Side-chain replacements in a nanobody against a Streptomyces dienelactone hydrolase domain protein

The surface that the nanobody covers on its target, a dienelactone hydrolase domain-containing protein from Streptomyces, is built mostly of loops, together with a stretch of helix. It mixes aromatic and aliphatic side chains with charged ones. All structures and outcomes here are computed, not measured, with each effect resting on how a structure prediction model rates the interface.

Target sequence: MSNLVSVSGRWMRLSEGPDVYVATPSERAPVATVVVGMELFGVTPWVQKVCERLAAAGYAAVAPDFYWRQARRADLGYDDHGRKEGFRLLGHLTREGVVADTEAALSAGVALGAGPARAFIGFSLGGHLGILAATRLRLDTVISCYGGWTLDGGIPLAEPEPPLTPMGAAAIAQHNTMLLGIVGGQDFLISADEWQRLGQRLQQAGVRHELIDYPQAEHGFLCEDRPQSHDVKASDAAWQQMLKALAQLPHGG

Starting nanobody: EVQLVESGGGLVQPGGSLRLSCAASGFELELYQMYWVRQAPGKGLEWVSEIVFMSHRTKYADSVEGRFTISRDNAKNTLYLQMNSLRPEDTAVYYCAKNDGLFSRKAPYSFSRGQGTLVTVSS

A model of the two together, with the target as the first chain:
């Protein structure tokens, strides 16, 4: 139990930017900043727990409220109404806004005392946002959990071009980013063909990467607040891999 | 209230074509995993095809792949099944179905379906 500390997070208002949910270790400077990419439903209590778990592992976890230009601190229900409202809010996101909000979150982590290493962990929508951010910003590690629409269209952020074009992948490689991709084998949003093409794109561009498939898991399998989707075994295994990847971040100290 | 109303069935000769429609109300069809299933006389329900929410990705049972096409029209909130090269073994009541689980098909998952439309393929 060398680096784990129990912490609670809080909301913080950034000047001329999003609110961010932040969590930091209580007894030491954070090793690095980890931006946490929210799901369709916003920075929900589950995303907040993710931030707190990362802080307990020694990181400055910062989850920006990417919807802030339309609705601050959206916390949508896991139901038909929340799904509809989430897609409406998603439709107003812009690539420039996502990049700016990620930069603001990274700066907030440094202001909270984190070392210079920069990571992004995102879930579903946030997995897409992390890959998008990595095409435009230098990130040491990006972890995309069941992030879709990165090679193909289907959401406004992926039109007219999805983020992982050959040029986008080349930019990630140029940034020396390590990309960890995580998917469930039963995820019908992320097809096996798309997963294979993702690996090919990353390999051809020279992106350092690892792609992990949990054969029985569905979309959203990490989210404990959705028991229908949650897979305890796959979730525990995925967390081990995510923390292992973060442990490789350079310690800037 | 969620409602699914299938139509477009009928009698058709082998090799013929039909287009089935499923009018949806009470929800936005685009936001859900949607299916066509069928029940041949004296048999259980058989999965036929599915279309993934917010995308054009589709999957088909081996017995219909290459002959059937699932699609949707979001403006009309309607799901379609285009059936070509029909065979006598395609005779069944066809149902459209909505995944009631949020991104999951695992238990205690269920789905909603309509009353169905009869397709008879006979000389």
């Amino acid at each position: 139990m060398s680096n784990l500390v129990s912490v609670s997070g809080r909301w913080m208002r950034l000047s001329e930017g999003p609110d961010v949910y932040v969590a930091t270790p209580s007894e030491r400077a954070p090793v690095a900043t980890v931006v946490v990419g929210m799901e369709l439903f916003g920075v929900t209590p589950w995303v907040q727990k993710v931030c707190e778990r990362l802080a307990a592992a020694g990181y400055a976890a910062v989850a920006p409220d990417f919807y802030w230009r339309q609705a601050r601190r959206a916390d949508l229900g896991y139901d038909d109404h929340g799904r509809k409202e989430g897609f409406r809010l998603l439709g107003h996101l812009t690539r420039e806004g996502v990049v700016a909000d990620t930069e603001a979150a990274l700066s907030a982590g440094v202001a909270l005392g984190a070392g210079p290493a920069r990571a992004f962990i995102g879930f579903s929508l946030g997995g897409h946002l992390g890959i998008l951010a990595a095409t435009r910003l230098r990130l040491d590690t990006v972890i995309s959990c069941y992030g879709g629409w990165t090679l193909d269209g289907g959401i406004p952020l992926a039109e007219p071009e999805p983020p992982l074009t050959p040029m986008g992948a080349a930019a990630i490689a140029q940034h020396n980013t390590m990309l960890l991709g995580i998917v469930g084998g039963q995820d019908f949003l992320i097809s096996a063909d798309e997963w294979q093409r993702l690996g090919q794109r990353l390999q051809q561009a020279g992106v350092r990467h690892e792609l992990i498939d949990y054969p029985q898991a569905e979309h959203g399998f990490l989210c404990e607040d959705r028991p229908q989707s949650h897979d305890v075994k796959a979730s525990d295994a995925a967390w081990q891999q995510m923390l292992k990847a973060l442990a490789q971040l350079p310690h800037g100290g | 209230e969620v409602q699914l109303v299938e139509s477009g069935g009928g009698l058709v000769q082998p090799g013929g074509s039909l287009r089935l429609s499923c009018a949806a109300s009470g929800f936005e069809l685009e936001l859900y995993q949607m299916y066509w299933v069928r029940q041949a006389p004296g048999k259980g329900l058989e999965w036929v095809s599915e279309i993934v929410f917010m995308s054009h990705r589709t999957k088909y049972a081996d017995s219909v792949e290459g002959r059937f096409t699932i699609s949707r029209d979001n403006a009309k909130n309607t799901l379609y099944l285009q059936m070509n090269s029909l065979r006598p073994e395609d005779t069944a009541v066809y149902y459209c179905a909505k995944n009631d689980g949020l991104f999951s098909r695992k238990a205690p998952y269920s789905f909603s379906r309509g009353q169905g439309t009869l397709v008879t393929v006979s000389s």

Residues are numbered sequentially along each chain, not by an antibody scheme. At the outset, the binder's CDR1 lies against the target helix bearing D80, R83, K84 and F87. CDR2 meets target F87, F188 and L189, while CDR3 reaches F41, Y78, E218 and H219. Each mutant is made from, and compared with, the best design so far, called the reference. Replacements are always in the binder.

(1) The first mutant is E28Q + L102W + F103Y. In the starting design, E28 forms a salt bridge with target K84, L102 rests on target F41 and Y78, and F103 on target F41, R83 and H219. By the model, the mutant is far less likely to bind. It cannot be placed reliably on the target. The lost charge or crowding by the larger side chains could be responsible.

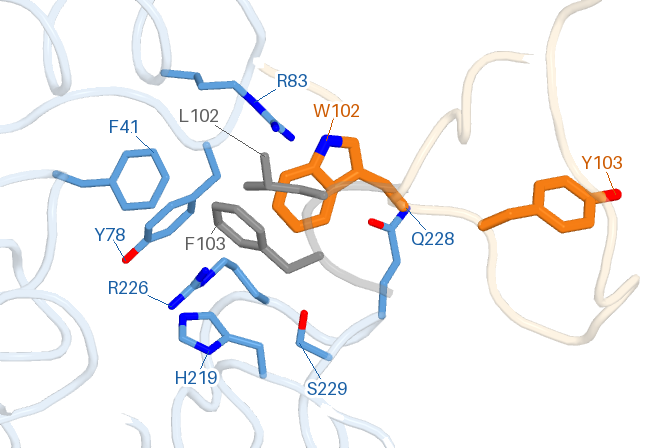
L102W + F103Y laid onto the reference pose, with old side chains in gray, new ones in orange, and target residues, including F41, Y78, R83 and H219, in blue. The close-ups each come from a single predicted structure, whose polar contacts are dashed; only those that persist from model to model count as bonds in the text.

(2) F53V + N99I + S104N alters CDR2 and CDR3. F53 lies against target F87, F188 and L189, N99 has no consistent partner, and S104 hydrogen-bonds to target E218 while touching Q228. The model finds binding less likely. No dependable structure emerges, though valine may be too short to span the hydrophobic patch under position 53.

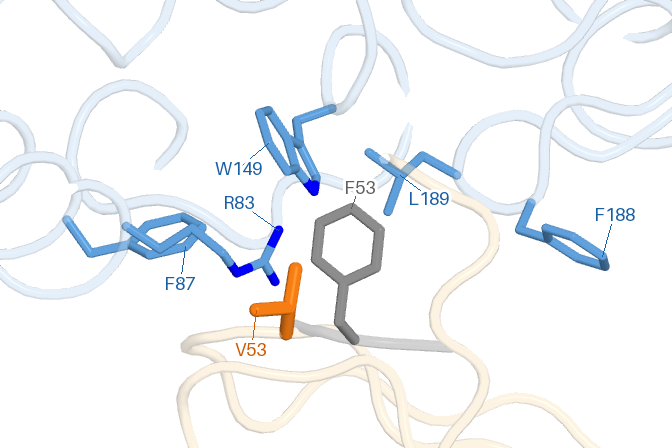
F53V beside target F87, F188 and L189.

(3) In V52W + S104T + K106E, the original valine only grazes target F188 and L189, whereas S104 and the backbone of K106 both hydrogen-bond to target E218. This combination is predicted to be less likely to bind, and its placement is uncertain. A glutamate near E218 might be repelled, but the other replacements could matter as much.

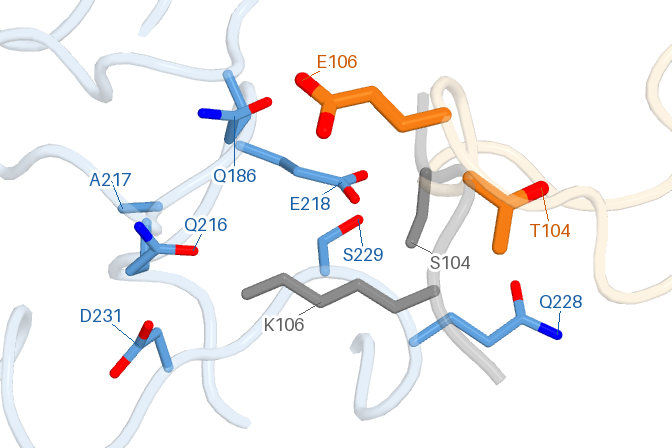
K106E + S104T laid onto the reference pose near target E218, Q228 and S229.

(4) S104V alone removes the hydroxyl from a serine that bonds to target E218 and touches Q228. Binding becomes less likely in the model. The new contacts are unresolved, but the hydrogen bond plausibly helps in this sequence background.

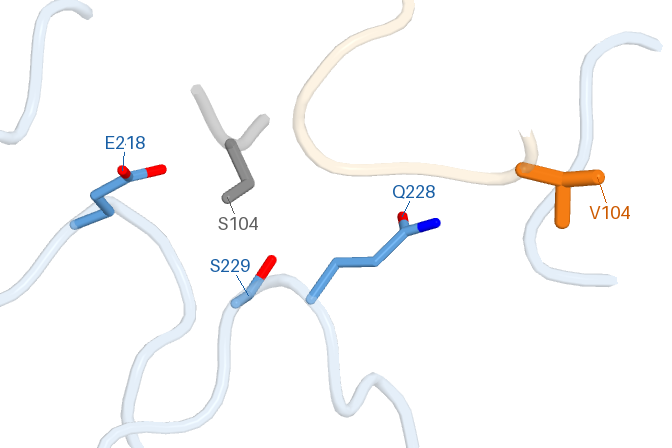
S104V superimposed on the reference pose, with target E218, Q228 and S229.

(5) V52M lengthens a side chain at the fringe of target F188 and L189. The model rates the mutant less likely to bind and gives no trustworthy arrangement for it. So light an original contact does not explain the result, although the compact valine may help to shape CDR2.

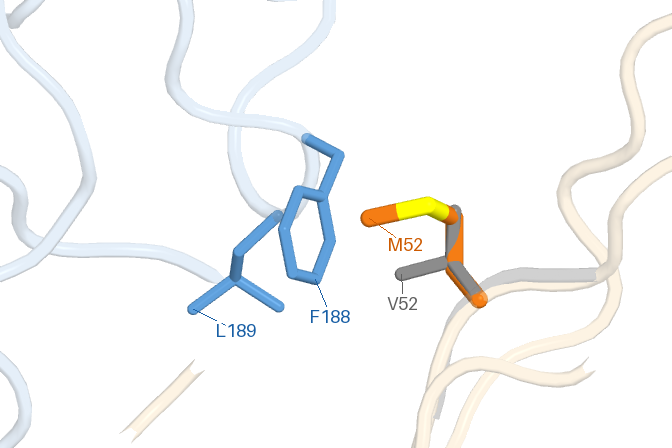
V52M laid onto the reference pose beside target F188 and L189.

(6) E28Q + Y32L + F53I changes three residues facing the target helix. E28 pairs with target K84, Y32 hydrogen-bonds to target D80 and leans on D80 and R83, and F53 covers target F87, F188 and L189. The result is a design much less likely to bind, according to the model. Its position is undetermined, and weakening several helix contacts at once is a possible cause.

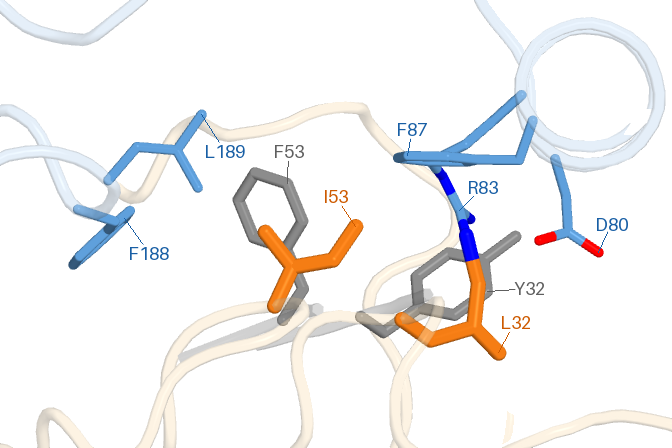
F53I + Y32L with target D80, R83, F87, F188 and L189.

(7) M54N puts a short amide in place of a methionine resting on target F87. By the model, this makes binding less likely. No reliable complex is obtained, but a polar group is presumably a poorer partner for the aromatic ring than the flexible, nonpolar methionine.

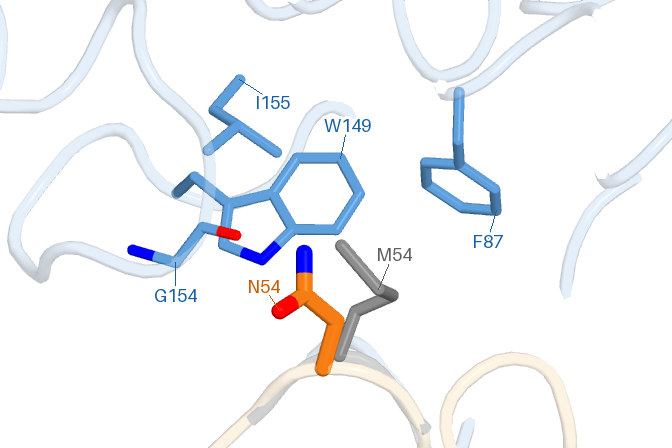
M54N overlaid on the reference pose near target F87, W149, G154 and I155.

(8) Y32Q + M54L + F103N involves all three CDRs. Y32 contacts target D80 and R83, M54 contacts target F87, and F103 sits among target F41, R83 and H219. The mutant is computed to be far less likely to bind, with no settled orientation. Exchanging two aromatic rings for amides probably removes substantial packing, though the individual effects cannot be separated.

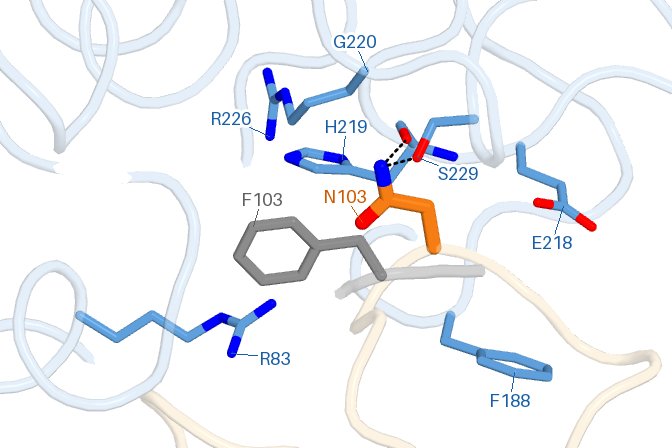
F103N with target R83, F188, E218 and H219.

(9) Y32N + F53L + S104V replaces the tyrosine on target D80 and R83, the phenylalanine on target F87, F188 and L189, and the serine bonded to target E218. The model judges this mutant more likely to bind, and it becomes the reference. N32 hydrogen-bonds to target R83, L53 lies on target F87 and L189, and V104 fits against target E218 and S229. Binder K98 gains a salt bridge to target D80, albeit near the like charge of R83, and the backbone of binder L102 bonds to that arginine. Since S104V alone is unfavorable, its effect appears either to depend on its companions or to be outweighed by them.

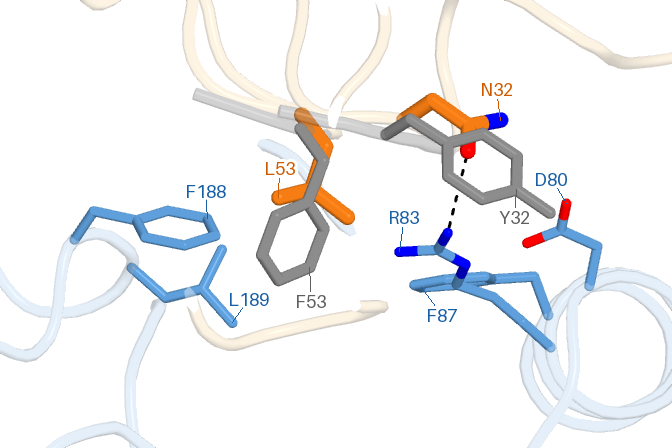
F53L + Y32N with target D80, R83, F87, F188 and L189.

(10) K106R keeps the positive charge of a lysine that lies along target E218 and bonds to it through the backbone. The mutant is less likely to bind, by the model. Arginine makes no persistent contact with the target, suggesting that the shape of lysine matters and charge alone is insufficient.

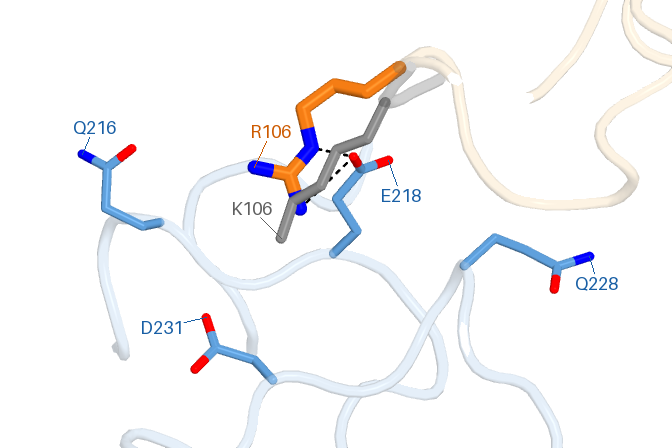
K106R near target Q216, E218, Q228 and D231.

(11) Next comes L31D + R57K + L102I. L31 touches target K84 and F87, L102 touches target Y78, D79 and R83, and both bond to R83 through their backbones. R57 hydrogen-bonds to the backbone of target L189. In the prediction, binding is far less likely, and the geometry is unresolved. Aspartate would be costly beside F87, while lysine and isoleucine may fail to reproduce the original fits.

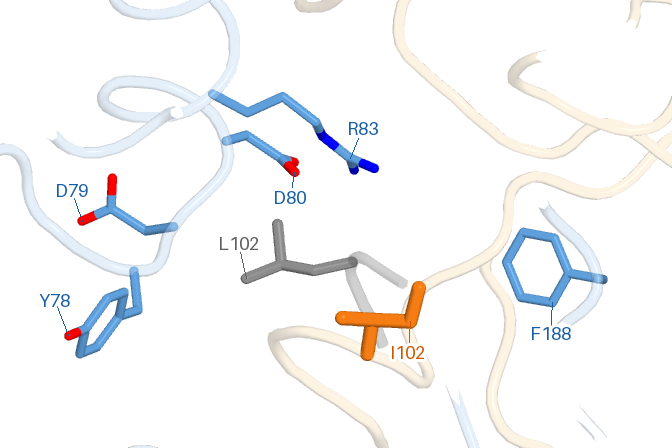
L102I laid onto the reference pose near target Y78, D79 and R83.

(12) R57S + K98H + V104L affects the bond from R57 to the backbone of target L189, the salt bridge from K98 to target D80, and the contact of V104 with target E218 and S229. The model considers this design much less likely to bind and cannot position it with confidence. Loss of the polar links is one plausible reason, and the extra bulk of leucine is another.

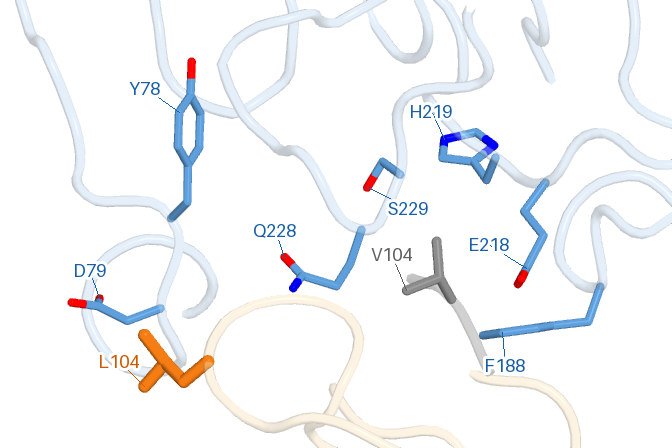
V104L superimposed on the reference pose, with target E218, H219, Q228 and S229.

(13) Q33L replaces a glutamine that lies against target F188. With this single replacement the nanobody is more likely to bind, by the model, and L33 is carried forward. Leucine touches the same ring, so the gain probably comes from giving an aromatic surface a nonpolar neighbor in place of an amide that prefers water.

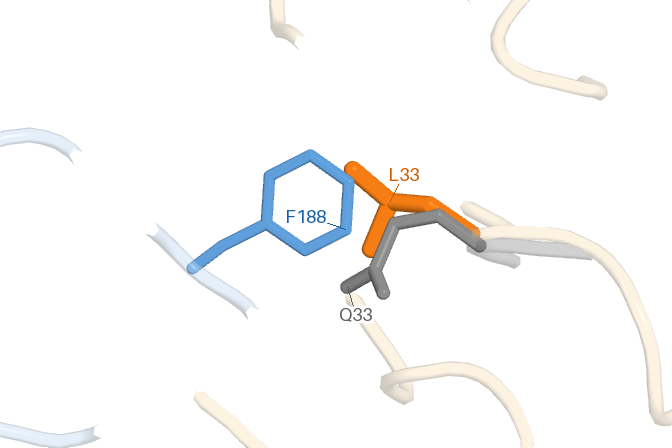
Q33L beside target F188.

(14) V52T + M54F + V104S is made in this new reference. There, V52 skims target F188 and L189, M54 meets target F87 and G154, and V104 meets target E218, Q228 and S229. Binding is predicted to be less likely. S104 hydrogen-bonds to target E218 and the backbone of Q228, but T52 only brushes F188 and F54 retains only F87. Binder L53 loses target F188 and L189, and binder R57 loses a bond to the F188 backbone. The loosening of CDR2 may outweigh the new hydrogen bonds.

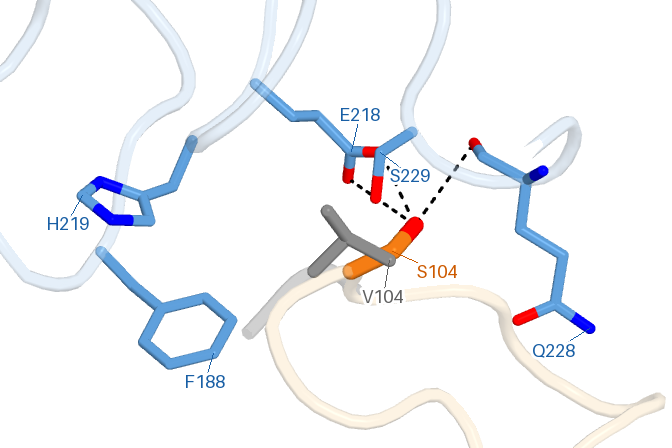
V104S with target E218, H219, Q228 and S229.

(15) N99V changes a CDR3 asparagine in marginal contact with target F188. The model places the mutant below the reference, as less likely to bind. Valine finds no stable partner. Binder R57 trades its contact with target S191 for a salt bridge to E194, and the backbone of binder K106 bonds to target E218. These shifts do not account for the decline.

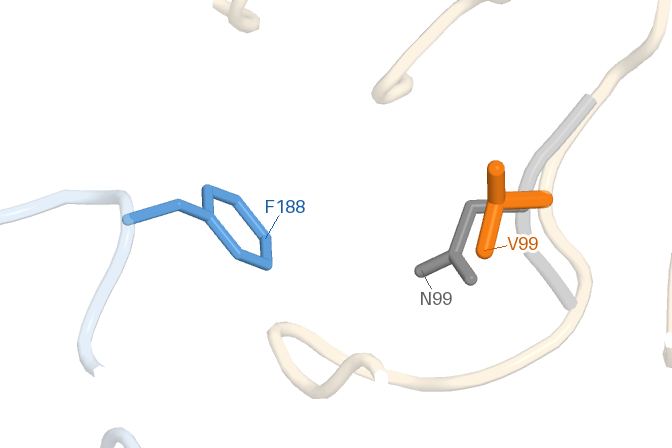
N99V shown with target F188.

(16) N32Y + D100N + G101L restores the CDR1 tyrosine and alters two adjacent CDR3 residues. N32 hydrogen-bonds to target R83, while neither D100 nor G101 engages the target consistently. This mutant is more likely to bind in the model's estimate, and all three replacements enter the reference. Y32 again bonds to target D80 and lies against D80 and R83, the backbone of L101 bonds to R83, and N100 has no regular partner. Binder V52, R57 and L102 gain contacts with target F188, E194 and F41, respectively. In exchange, binder L31 leaves target K84, and R57 leaves target S191 and the F188 backbone. A better fit around D80 and R83 is a reasonable explanation, but no single replacement can be credited.

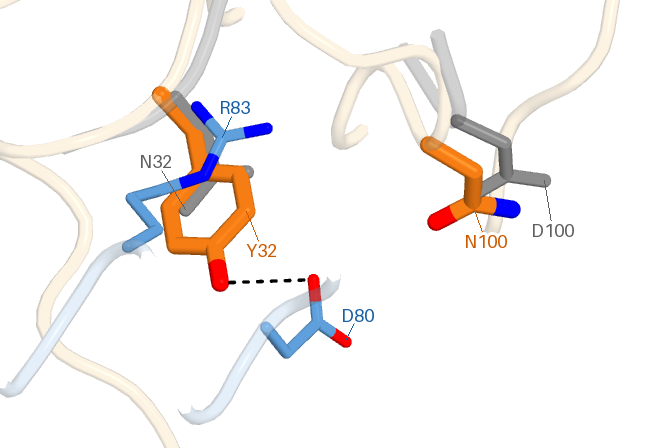
N32Y + D100N with target D80 and R83.

(17) Y32D substitutes a short acid for the tyrosine that bonds to target D80 and rests against D80 and R83. By the model, the mutant is far less likely to bind. D32 forms a salt bridge with R83 but sits close to the negative D80. Binder L101 loses its backbone bond to R83, although binder L102 now touches that residue. Repulsion and the loss of the ring probably cost more than the salt bridge returns.

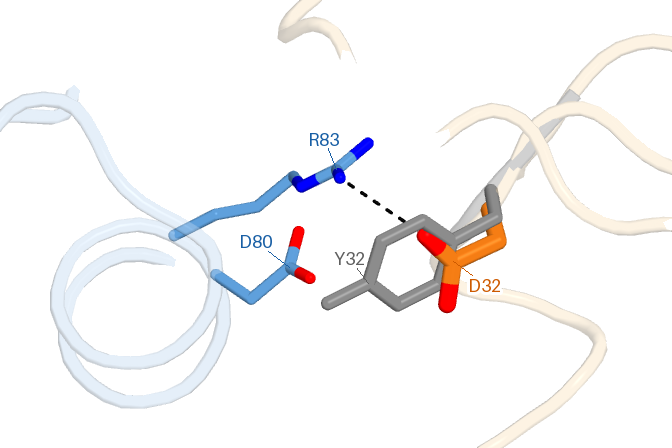
Y32D with target D80 and R83.

The best design overall is mutant 16, which differs from the start by Q33L + F53L + D100N + G101L + S104V. The model finds it far more likely to bind than the starting nanobody and predicts its interface with confidence.

Final nanobody: EVQLVESGGGLVQPGGSLRLSCAASGFELELYLMYWVRQAPGKGLEWVSEIVLMSHRTKYADSVEGRFTISRDNAKNTLYLQMNSLRPEDTAVYYCAKNNLLFVRKAPYSFSRGQGTLVTVSS

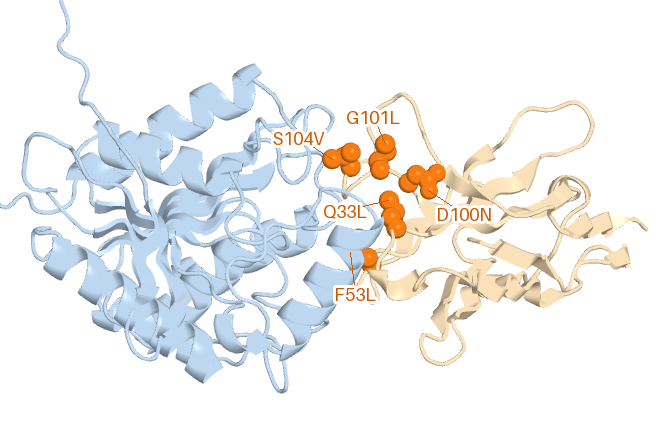
The whole final complex, with the target in pale blue, the binder in pale orange and the side chains that differ from the start as orange spheres.

Taken together, the predictions favor nonpolar coverage of target F87, F188 and L189. Leucine at binder position 33 is the only gain isolated by a single replacement. Beside it, a compact V52, a hydrophobic L53 and a flexible M54 complete the patch, with the methionine also reaching target W149 and I155. In CDR3, leucine at 102 covers target F41 and Y78, and phenylalanine at 103 sits among target L40, F41, R83, F87, L189 and H219. Every mutant altering either is predicted to fare far worse, though always with other replacements present.

Along the target helix, the favored design offers an acid at binder position 28 for K84, a tyrosine at 32 for D80, and backbone hydrogen bonds from 31 and 101 for R83. Asparagine at 32 is also accommodated in one combination. Elsewhere, binder R57 links target E194 and the L189 backbone, while the backbones of binder R105 and K106 hold target E218. Valine at 104 belongs to the best combination but is unfavorable alone in the starting design.

The predictions argue against an acid at binder position 32, a short polar residue at 54, methionine at 52, valine at 99 and arginine at 106. They also suggest that a new hydrogen bond or salt bridge is a poor bargain on this surface when nearby packing is lost with it.